# Mutating an antibody against a bacterial DUF4325 protein

The target was a bacterial DUF4325 domain-containing protein.

Target sequence: MELKKILGSSLATNPKQGKSFFSSLNKAAKGSNEIEISFEGIELLSSAFLNESIGKFVMMFPDKESNVKFIYPSDQPIFETKVNDVLDNVKMGDKYDEWLENAQTH

Starting antibody Fv, numbered sequentially along each chain: VH: QVQLVETGGGLVQPGGSLRLSCEASEITLSRNYMTWVRQAPGKGLEWVSLIKRDGSTELSDSLKGRFTVSRDNSKNTMNLEMNSLRAGDTAVYYCARASARVGWGMDVWGQGTTVTVSS VL: AIQLTQSPSSLSASVGDRVTITCQATHDVDLYLNWYQQKPGKAPKLLIYDVATLHTGVPSRFSGSGFGTTFTFTISSLQPEDIATYFCHQTFSIPSIFGPGTKVEIK

This is the structural model for those sequences.
Amino acid sequence: MELKKILGSSLATNPKQGKSFFSSLNKAAKGSNEIEISFEGIELLSSAFLNESIGKFVMMFPDKESNVKFIYPSDQPIFETKVNDVLDNVKMGDKYDEWLENAQTH
Amino acid sequence: QVQLVETGGGLVQPGGSLRLSCEASEITLSRNYMTWVRQAPGKGLEWVSLIKRDGSTELSDSLKGRFTVSRDNSKNTMNLEMNSLRAGDTAVYYCARASARVGWGMDVWGQGTTVTVSS
Amino acid sequence: AIQLTQSPSSLSASVGDRVTITCQATHDVDLYLNWYQQKPGKAPKLLIYDVATLHTGVPSRFSGSGFGTTFTFTISSLQPEDIATYFCHQTFSIPSIFGPGTKVEIK
Repeated sequence: MELKKILGSSLATNPKQGKSFFSSLNKAAKGSNEIEISFEGIELLSSAFLNESIGKFVMMFPDKESNVKFIYPSDQPIFETKVNDVLDNVKMGDKYDEWLENAQTH
Repeated sequence: QVQLVETGGGLVQPGGSLRLSCEASEITLSRNYMTWVRQAPGKGLEWVSLIKRDGSTELSDSLKGRFTVSRDNSKNTMNLEMNSLRAGDTAVYYCARASARVGWGMDVWGQGTTVTVSS
Repeated sequence: AIQLTQSPSSLSASVGDRVTITCQATHDVDLYLNWYQQKPGKAPKLLIYDVATLHTGVPSRFSGSGFGTTFTFTISSLQPEDIATYFCHQTFSIPSIFGPGTKVEIK
């Protein structure tokens, strides 16, 4: 999945874009066991976007995180840090443990 | 509700010591990045320290050697040990959560505890 | 360490006025710039993170813009309850520095 192509923009900076990309992630997850997300051509990346997209996806489907791979542009080393920070916060939150327990018992 | 409560403030003489505590409810401190921030009377906000999820700490350079931050996971409390106190340490001390979810902003704050260093 | 400045240091405006505060950083902070409101005797409250994203429950009259080193905070129509000091805050690097604050009052 090429993020720039899906968004039609080099800017991944707001929750509305995040919700749109989340819908694309859900669709891709139904069709494949593995998802690759490329940040090539993205100029700005925000926590707000990530929270509503990749962060929300991992919160709702914690068993699928290992099936998601990321491709980062070499000229944007901060992007990997931003993604890891959001995902670590999702996994270490009190709500994430509650989500995981509920998913495992159903 | 997520809540942070600071205790341990008070009046102390220069050169004295105090221990501040931040007790959390409905938030597990060991799963969060926690901070101390202080505000002198009529002044702005000053970052004091950070304790990360793994227990590693960062402290303002000007406070190293006098202040120590720690966490007691069994009590779900964060502590600030303050030694060799000076008049310039007079402030309201807040504990706050820093979260990657909000751009490392501080989205939860305690009400603060007041430290007064006066002879 | 990254330093922040804010201008103006204080302002007085009428209810309904547009209020603008500028924050400048000595170094590029990307989108790691947040805004807080602090009312007298209260803890700070996060209003805006990632430069322009409103925190939950924050009224839409608050907005932010900028990137890198220069950032703007705006109240589109000042209300009586907006009397406060406003702080910018960089979280790009440790120590995470606050701006000196801007005191907003009503005429």

Nothing was measured in a lab: every structure and outcome here comes from computational prediction.

## Step 1: heavy-chain S99->N

On this prediction, heavy-chain S99->N would strengthen binding. In CDR-H3, serine had hydrogen-bonded to target N89, whereas asparagine made no steady contact. Elsewhere, light-chain T53 gained packing against target P15, while heavy-chain W104 lost its hydrogen bond to target D85. These mixed changes did not explain the gain. The variant became the reference.

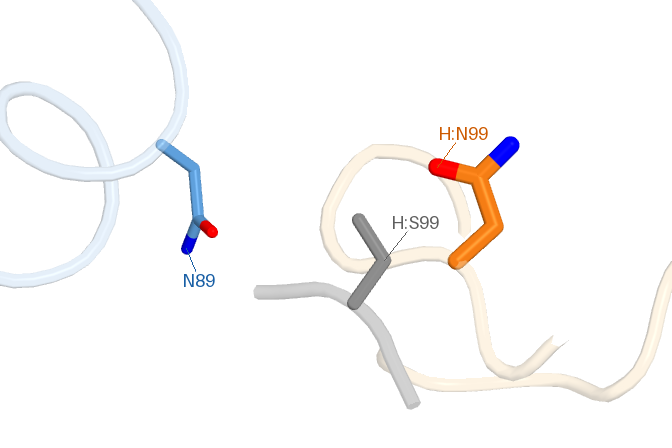
Heavy-chain S99->N beside target N89, with the old side chain gray, the new one orange and target residues blue. Here and below, any dashes link polar atoms that lie close in one sampled model; the text goes by what most predictions agree on, which may be fewer bonds.

## Step 2: light-chain F92->L

For predicted binding, light-chain F92->L was a step backward from the reference. Both side chains only grazed target I78 from CDR-L3, so direct contacts offered little explanation. Phenylalanine stayed.

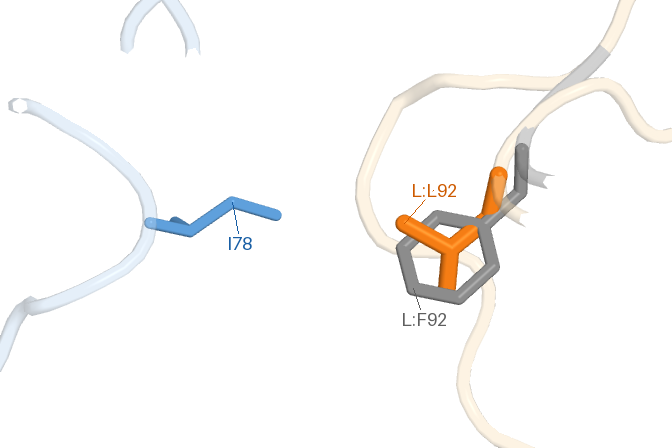
Light-chain F92->L near target I78.

## Step 3: heavy-chain R31->N

The sequence containing heavy-chain R31->N was predicted to bind about as tightly as the reference. This CDR-H1 arginine had formed salt bridges with target D94 and D97. Asparagine merely brushed target D94, and the pose shifted. The charge pairs seemed dispensable, perhaps because water competes for exposed charges. The reference was unchanged.

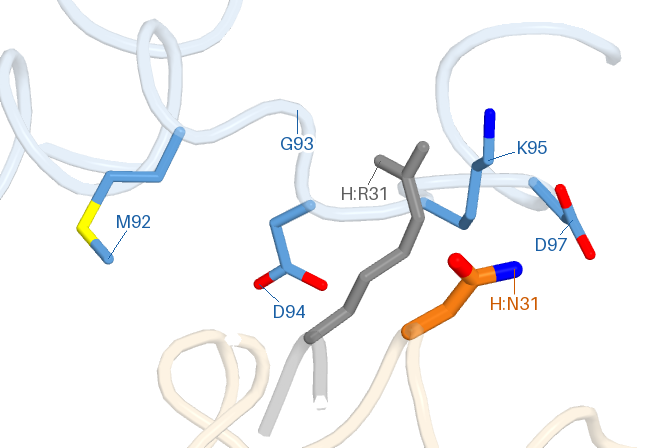
Heavy-chain R31->N near target M92, G93, D94 and D97.

## Step 4: heavy-chain R31->T, A100->T, R101->Q; light-chain L31->E

As modelled, these four mutations would weaken binding. The antibody adopted a different pose. Heavy-chain positions 100 and 101 left target N89 and N51 to hydrogen-bond with the backbone of target D75 and S74, and heavy-chain T31 had no steady partner. Light-chain position 31 traded packing on target S46 for contact with target I78 and a salt bridge to K82. The new polar contacts apparently did not make up for those lost, and the set was dropped.

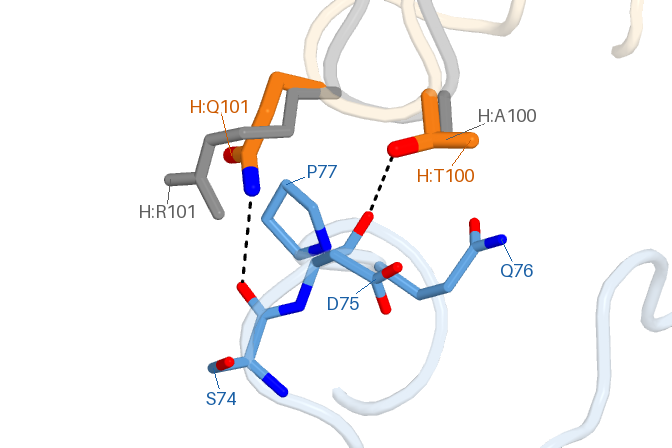
Heavy-chain R101->Q and A100->T near target S74 to P77, with the old binder laid onto the new pose.

## Step 5: heavy-chain R101->L

In the model, heavy-chain R101->L was neither a gain nor a loss for binding. Arginine had rested against target N51 from CDR-H3, and leucine touched both N51 and N89 in a shifted pose. The positive charge therefore looked unnecessary, but leucine offered no advantage and was not kept.

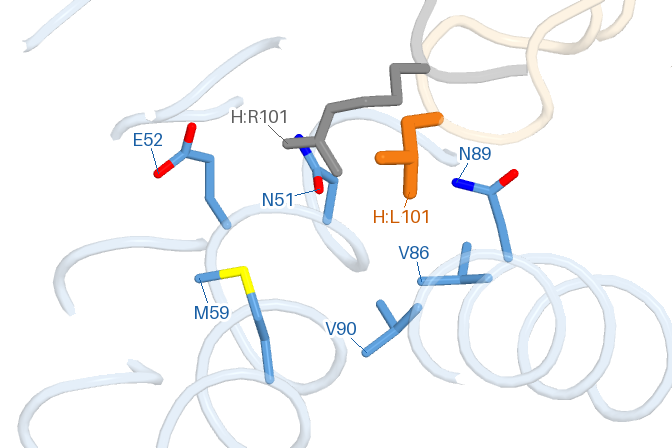
Heavy-chain R101->L near target N51, V86, N89 and V90.

## Step 6: light-chain L31->F

With light-chain L31->F, the antibody was predicted to bind far more loosely. Leucine in CDR-L1 had sat against the target loop at S46. With phenylalanine, the complex could not be placed reliably, leaving no new contacts to read. A rigid ring may be too bulky beside this loop. Leucine remained.

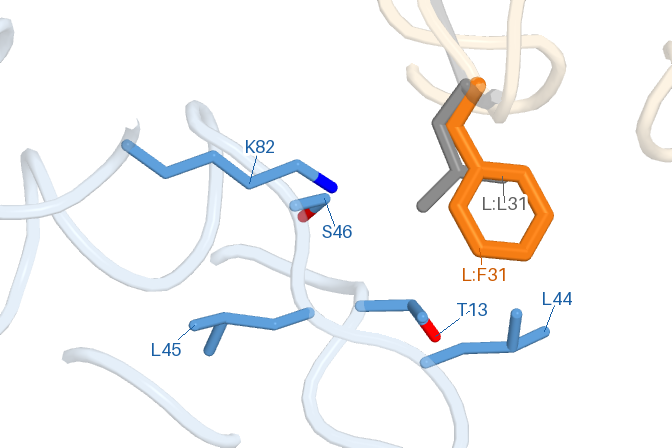
Light-chain L31->F near target L44, L45 and S46, with the variant laid onto the earlier pose.

## Step 7: light-chain D30->I

On this prediction, light-chain D30->I would make binding much weaker. The CDR-L1 aspartate had touched target I78 and formed a salt bridge with K82, while the variant gave no trustworthy pose. Isoleucine cannot balance a lysine's charge, so this pairing probably mattered. The mutation was discarded.

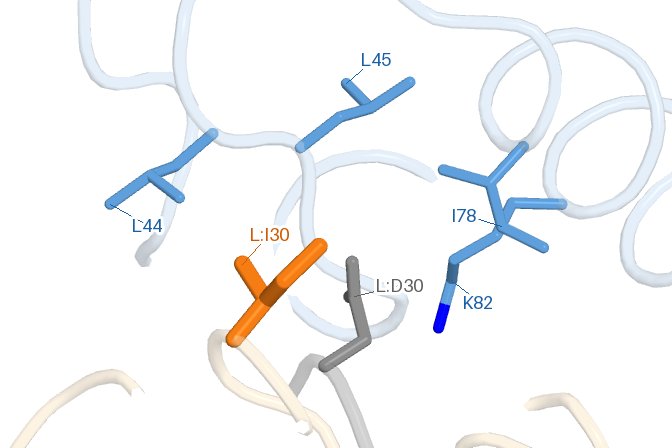
Light-chain D30->I near target I78 and K82.

## Step 8: heavy-chain R101->F, M106->L; light-chain V51->A, A52->L

Together, these mutations improved on the reference in predicted binding. Where arginine had packed only against target N51, heavy-chain F101 nestled among the target's helical residues N51, V86, N89, V90, Y96 and W99. Its backbone also hydrogen-bonded to target S47 and N51. In CDR-L2, light-chain L52 newly reached target T13, while heavy-chain position 106 and light-chain position 51 still made no steady contact.

The pose shifted, and heavy-chain N99 gained a hydrogen bond to target N89. An aromatic ring filling a largely hydrophobic pocket was a plausible explanation, but no mutation was isolated. All four entered the reference.

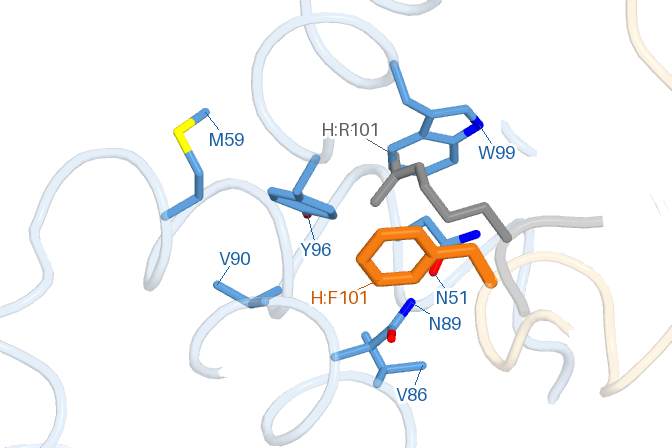
Heavy-chain R101->F among target N51, V86, N89, V90, Y96 and W99.

## Step 9: heavy-chain R31->Y

The sequence with heavy-chain R31->Y bound more loosely in the model. Arginine now lay against target G93, whereas tyrosine leaned on M92. CDR-H3 lost hydrogen bonds to target N89 and S47, along with packing on D85. Since asparagine had been tolerated here earlier, the ring's bulk was a likelier cause than the missing charge. Arginine stayed.

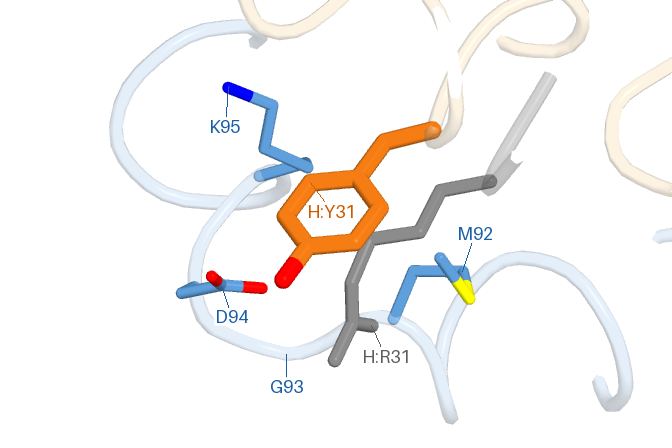
Heavy-chain R31->Y near target M92, G93 and D94.

## Step 10: heavy-chain F101->Y

Heavy-chain F101->Y would be expected to leave binding about the same. Tyrosine kept the packing against target N51, N89, Y96 and W99 and added hydrogen bonds to the backbone of N89, V90 and D94. It lost packing on target V86 and V90 and the backbone bond to S47. Polar gains may have balanced these losses, and the reference kept phenylalanine.

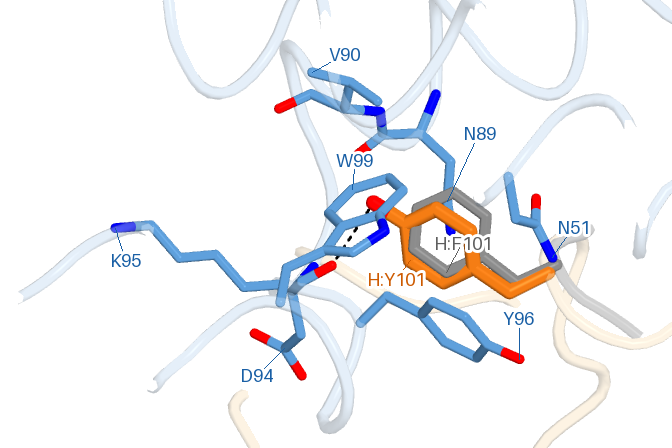
Heavy-chain F101->Y among target N51, N89, V90, D94, Y96 and W99.

## Step 11: heavy-chain I27->L, F101->V, G103->S; light-chain L31->Y

For computed binding, this set fell far behind the reference, with no dependable pose. Heavy-chain I27 had only skimmed target D94, but heavy-chain F101 had filled the pocket and G103 had hydrogen-bonded to target S47 through its backbone. Light-chain L31 had packed against target L44 and S46. Valine may have underfilled the pocket, and tyrosine echoed the ring of step 6, but the effects could not be separated. None was kept.

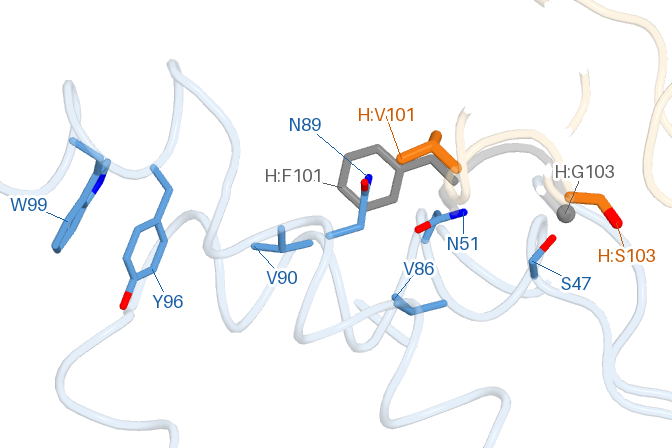
Heavy-chain F101->V and G103->S near target S47, N51, V86, Y96 and W99.

## Step 12: light-chain D30->V, Y32->N, T53->R, F92->L

This variant was predicted to bind far less tightly, and its pose was uncertain. The mutations replaced light-chain residues that paired with target K82 (D30), covered I78 and K82 (Y32), touched A48 (T53) and grazed I78 (F92). Losing both the acid and the ring beside target K82 was a plausible cause, though not an isolated one. The reference stood.

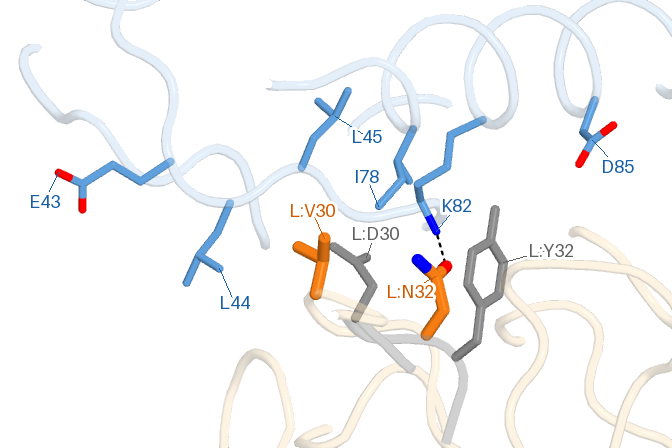
Light-chain D30->V and Y32->N near target I78, K82 and D85.

## Step 13: heavy-chain G103->A

On this prediction, heavy-chain G103->A would tighten binding. Glycine's backbone had hydrogen-bonded to target S47, while alanine touched it only lightly, so contacts did not account for the gain. Alanine restricts backbone motion and may have steadied CDR-H3. This became the reference.

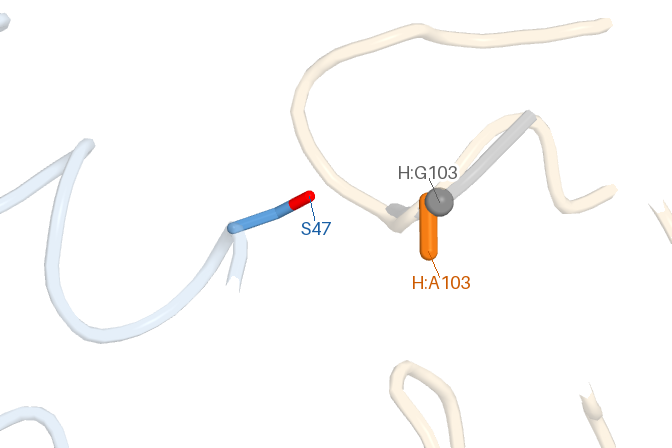
Heavy-chain G103->A beside target S47.

## Step 14: heavy-chain L29->I, N99->T, F101->L, A103->G

In modelled binding, these mutations lost ground to the reference. Heavy-chain L101 still touched target N51 and N89 but missed V86, V90, Y96 and W99. Heavy-chain T99 lacked asparagine's hydrogen bond to target N89, G103 regained its bond to target S47, and position 29 still had no steady contact. An emptier pocket and the reversal of step 13 could both have contributed. The set was rejected.

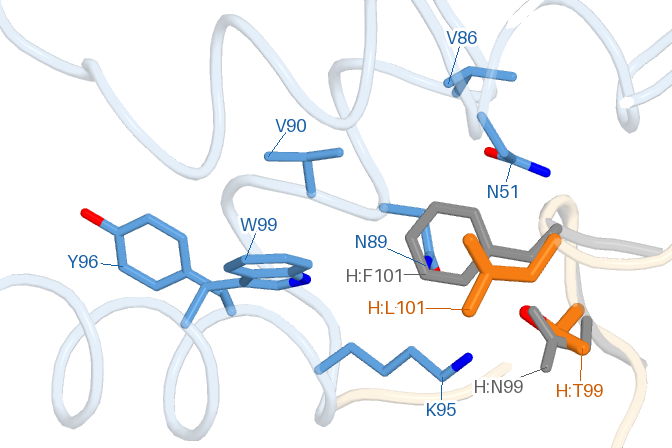
Heavy-chain F101->L and N99->T near target N51, N89, Y96 and W99.

## Step 15: heavy-chain A100->R, A103->H; light-chain L31->T, L52->S

The sequence carrying these mutations bound much more loosely in the prediction, with no credible pose. The heavy-chain alanines had sat against target D85 and N89 (A100) and near S47 (A103), where large replacements may not fit. The light-chain leucines, which had touched target L44 and S46 (L31) and T13 (L52), became smaller and polar. Either crowding or lost packing could have been responsible. None was carried forward.

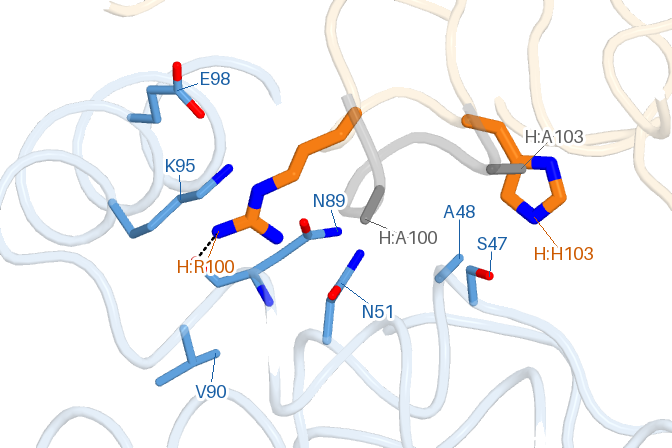
Heavy-chain A100->R and A103->H near target S47, N51 and N89.

## Step 16: light-chain Y32->K

Light-chain Y32->K would be expected to weaken binding sharply. The CDR-L1 tyrosine had lain across target I78 and K82, which lysine hardly reached. Heavy-chain hydrogen bonds to target N89, G93 and D94 also disappeared. Replacing a broad ring with a positive charge beside another lysine probably cost packing and added repulsion. Tyrosine stayed.

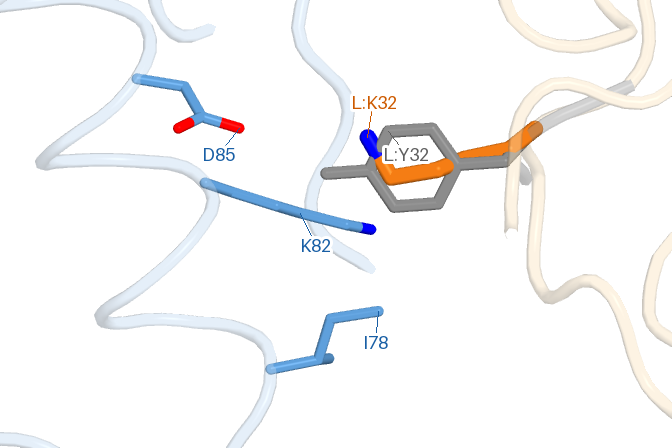
Light-chain Y32->K near target I78, K82 and D85.

## Step 17: heavy-chain N99->S, F101->R, A103->G; light-chain L52->A

For predicted binding, restoring these four starting residues was a large step backward. Heavy-chain R101 kept its backbone bond to target N51 but lost the pocket packing. Heavy-chain S99 only brushed target N89, position 103 remained marginal at target S47, and light-chain A52 no longer reached target T13. The four replaced residues evidently mattered as a group, and the reference was retained.

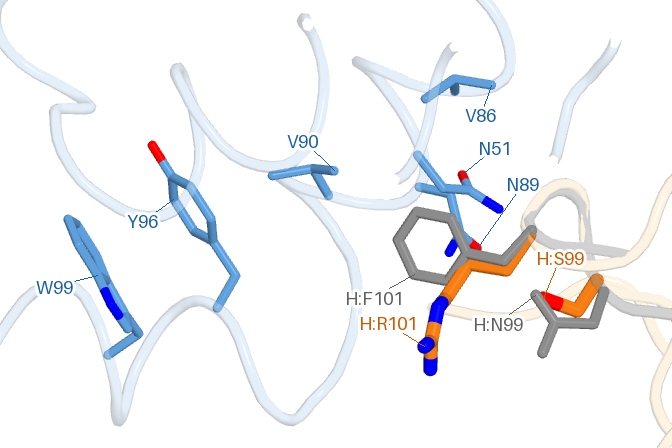
Heavy-chain F101->R and N99->S near target N51, N89, Y96 and W99.

## The final design

The best design came from step 13. It carried heavy-chain S99->N, R101->F, G103->A and M106->L, plus light-chain V51->A and A52->L. Its interface was confidently modelled, and its predicted binding was far better than the starting antibody's.

Final sequence: VH: QVQLVETGGGLVQPGGSLRLSCEASEITLSRNYMTWVRQAPGKGLEWVSLIKRDGSTELSDSLKGRFTVSRDNSKNTMNLEMNSLRAGDTAVYYCARANAFVAWGLDVWGQGTTVTVSS VL: AIQLTQSPSSLSASVGDRVTITCQATHDVDLYLNWYQQKPGKAPKLLIYDALTLHTGVPSRFSGSGFGTTFTFTISSLQPEDIATYFCHQTFSIPSIFGPGTKVEIK

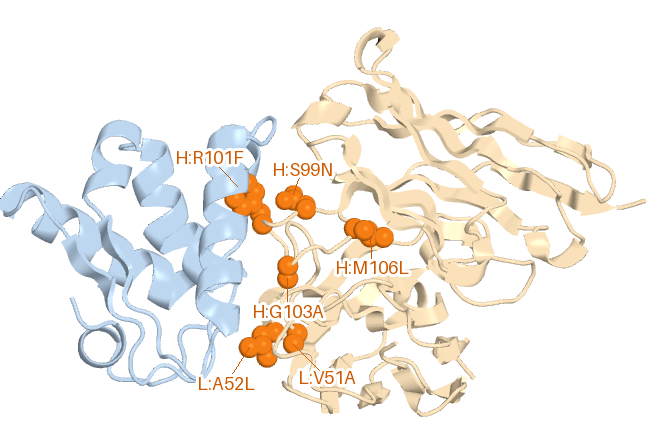
The whole final complex, with the target pale blue, the binder pale orange and side chains that differ from the start as orange spheres.

## What this target wants from a binder

The predictions favored an aromatic ring, phenylalanine or tyrosine, at heavy-chain 101, in the pocket bounded by target N51, V86, N89, V90, Y96 and W99. Around it, they favored asparagine at heavy-chain 99 near target N89 and alanine at heavy-chain 103 near target S47. Heavy-chain A100 and W104 lay against target D85, though neither was changed alone.

On the light chain, they favored acidic D30 and aromatic Y32 at target K82, with L31 against the target's L44 to S46 loop. Light-chain F92 was preferred to leucine despite little contact. Light-chain D50 held target S47 and A48 but was never varied, and L52 reached target T13 without its contribution being isolated.

The predictions argued against losing the acid at light-chain 30, putting lysine at light-chain 32, or adding a bulky ring at position 31 of either chain. Groups of mutations that removed the ring at heavy-chain 101 or put large side chains at heavy-chain 100 and 103 also fared poorly. Extra hydrogen bonds or salt bridges alone did not reliably improve predicted binding.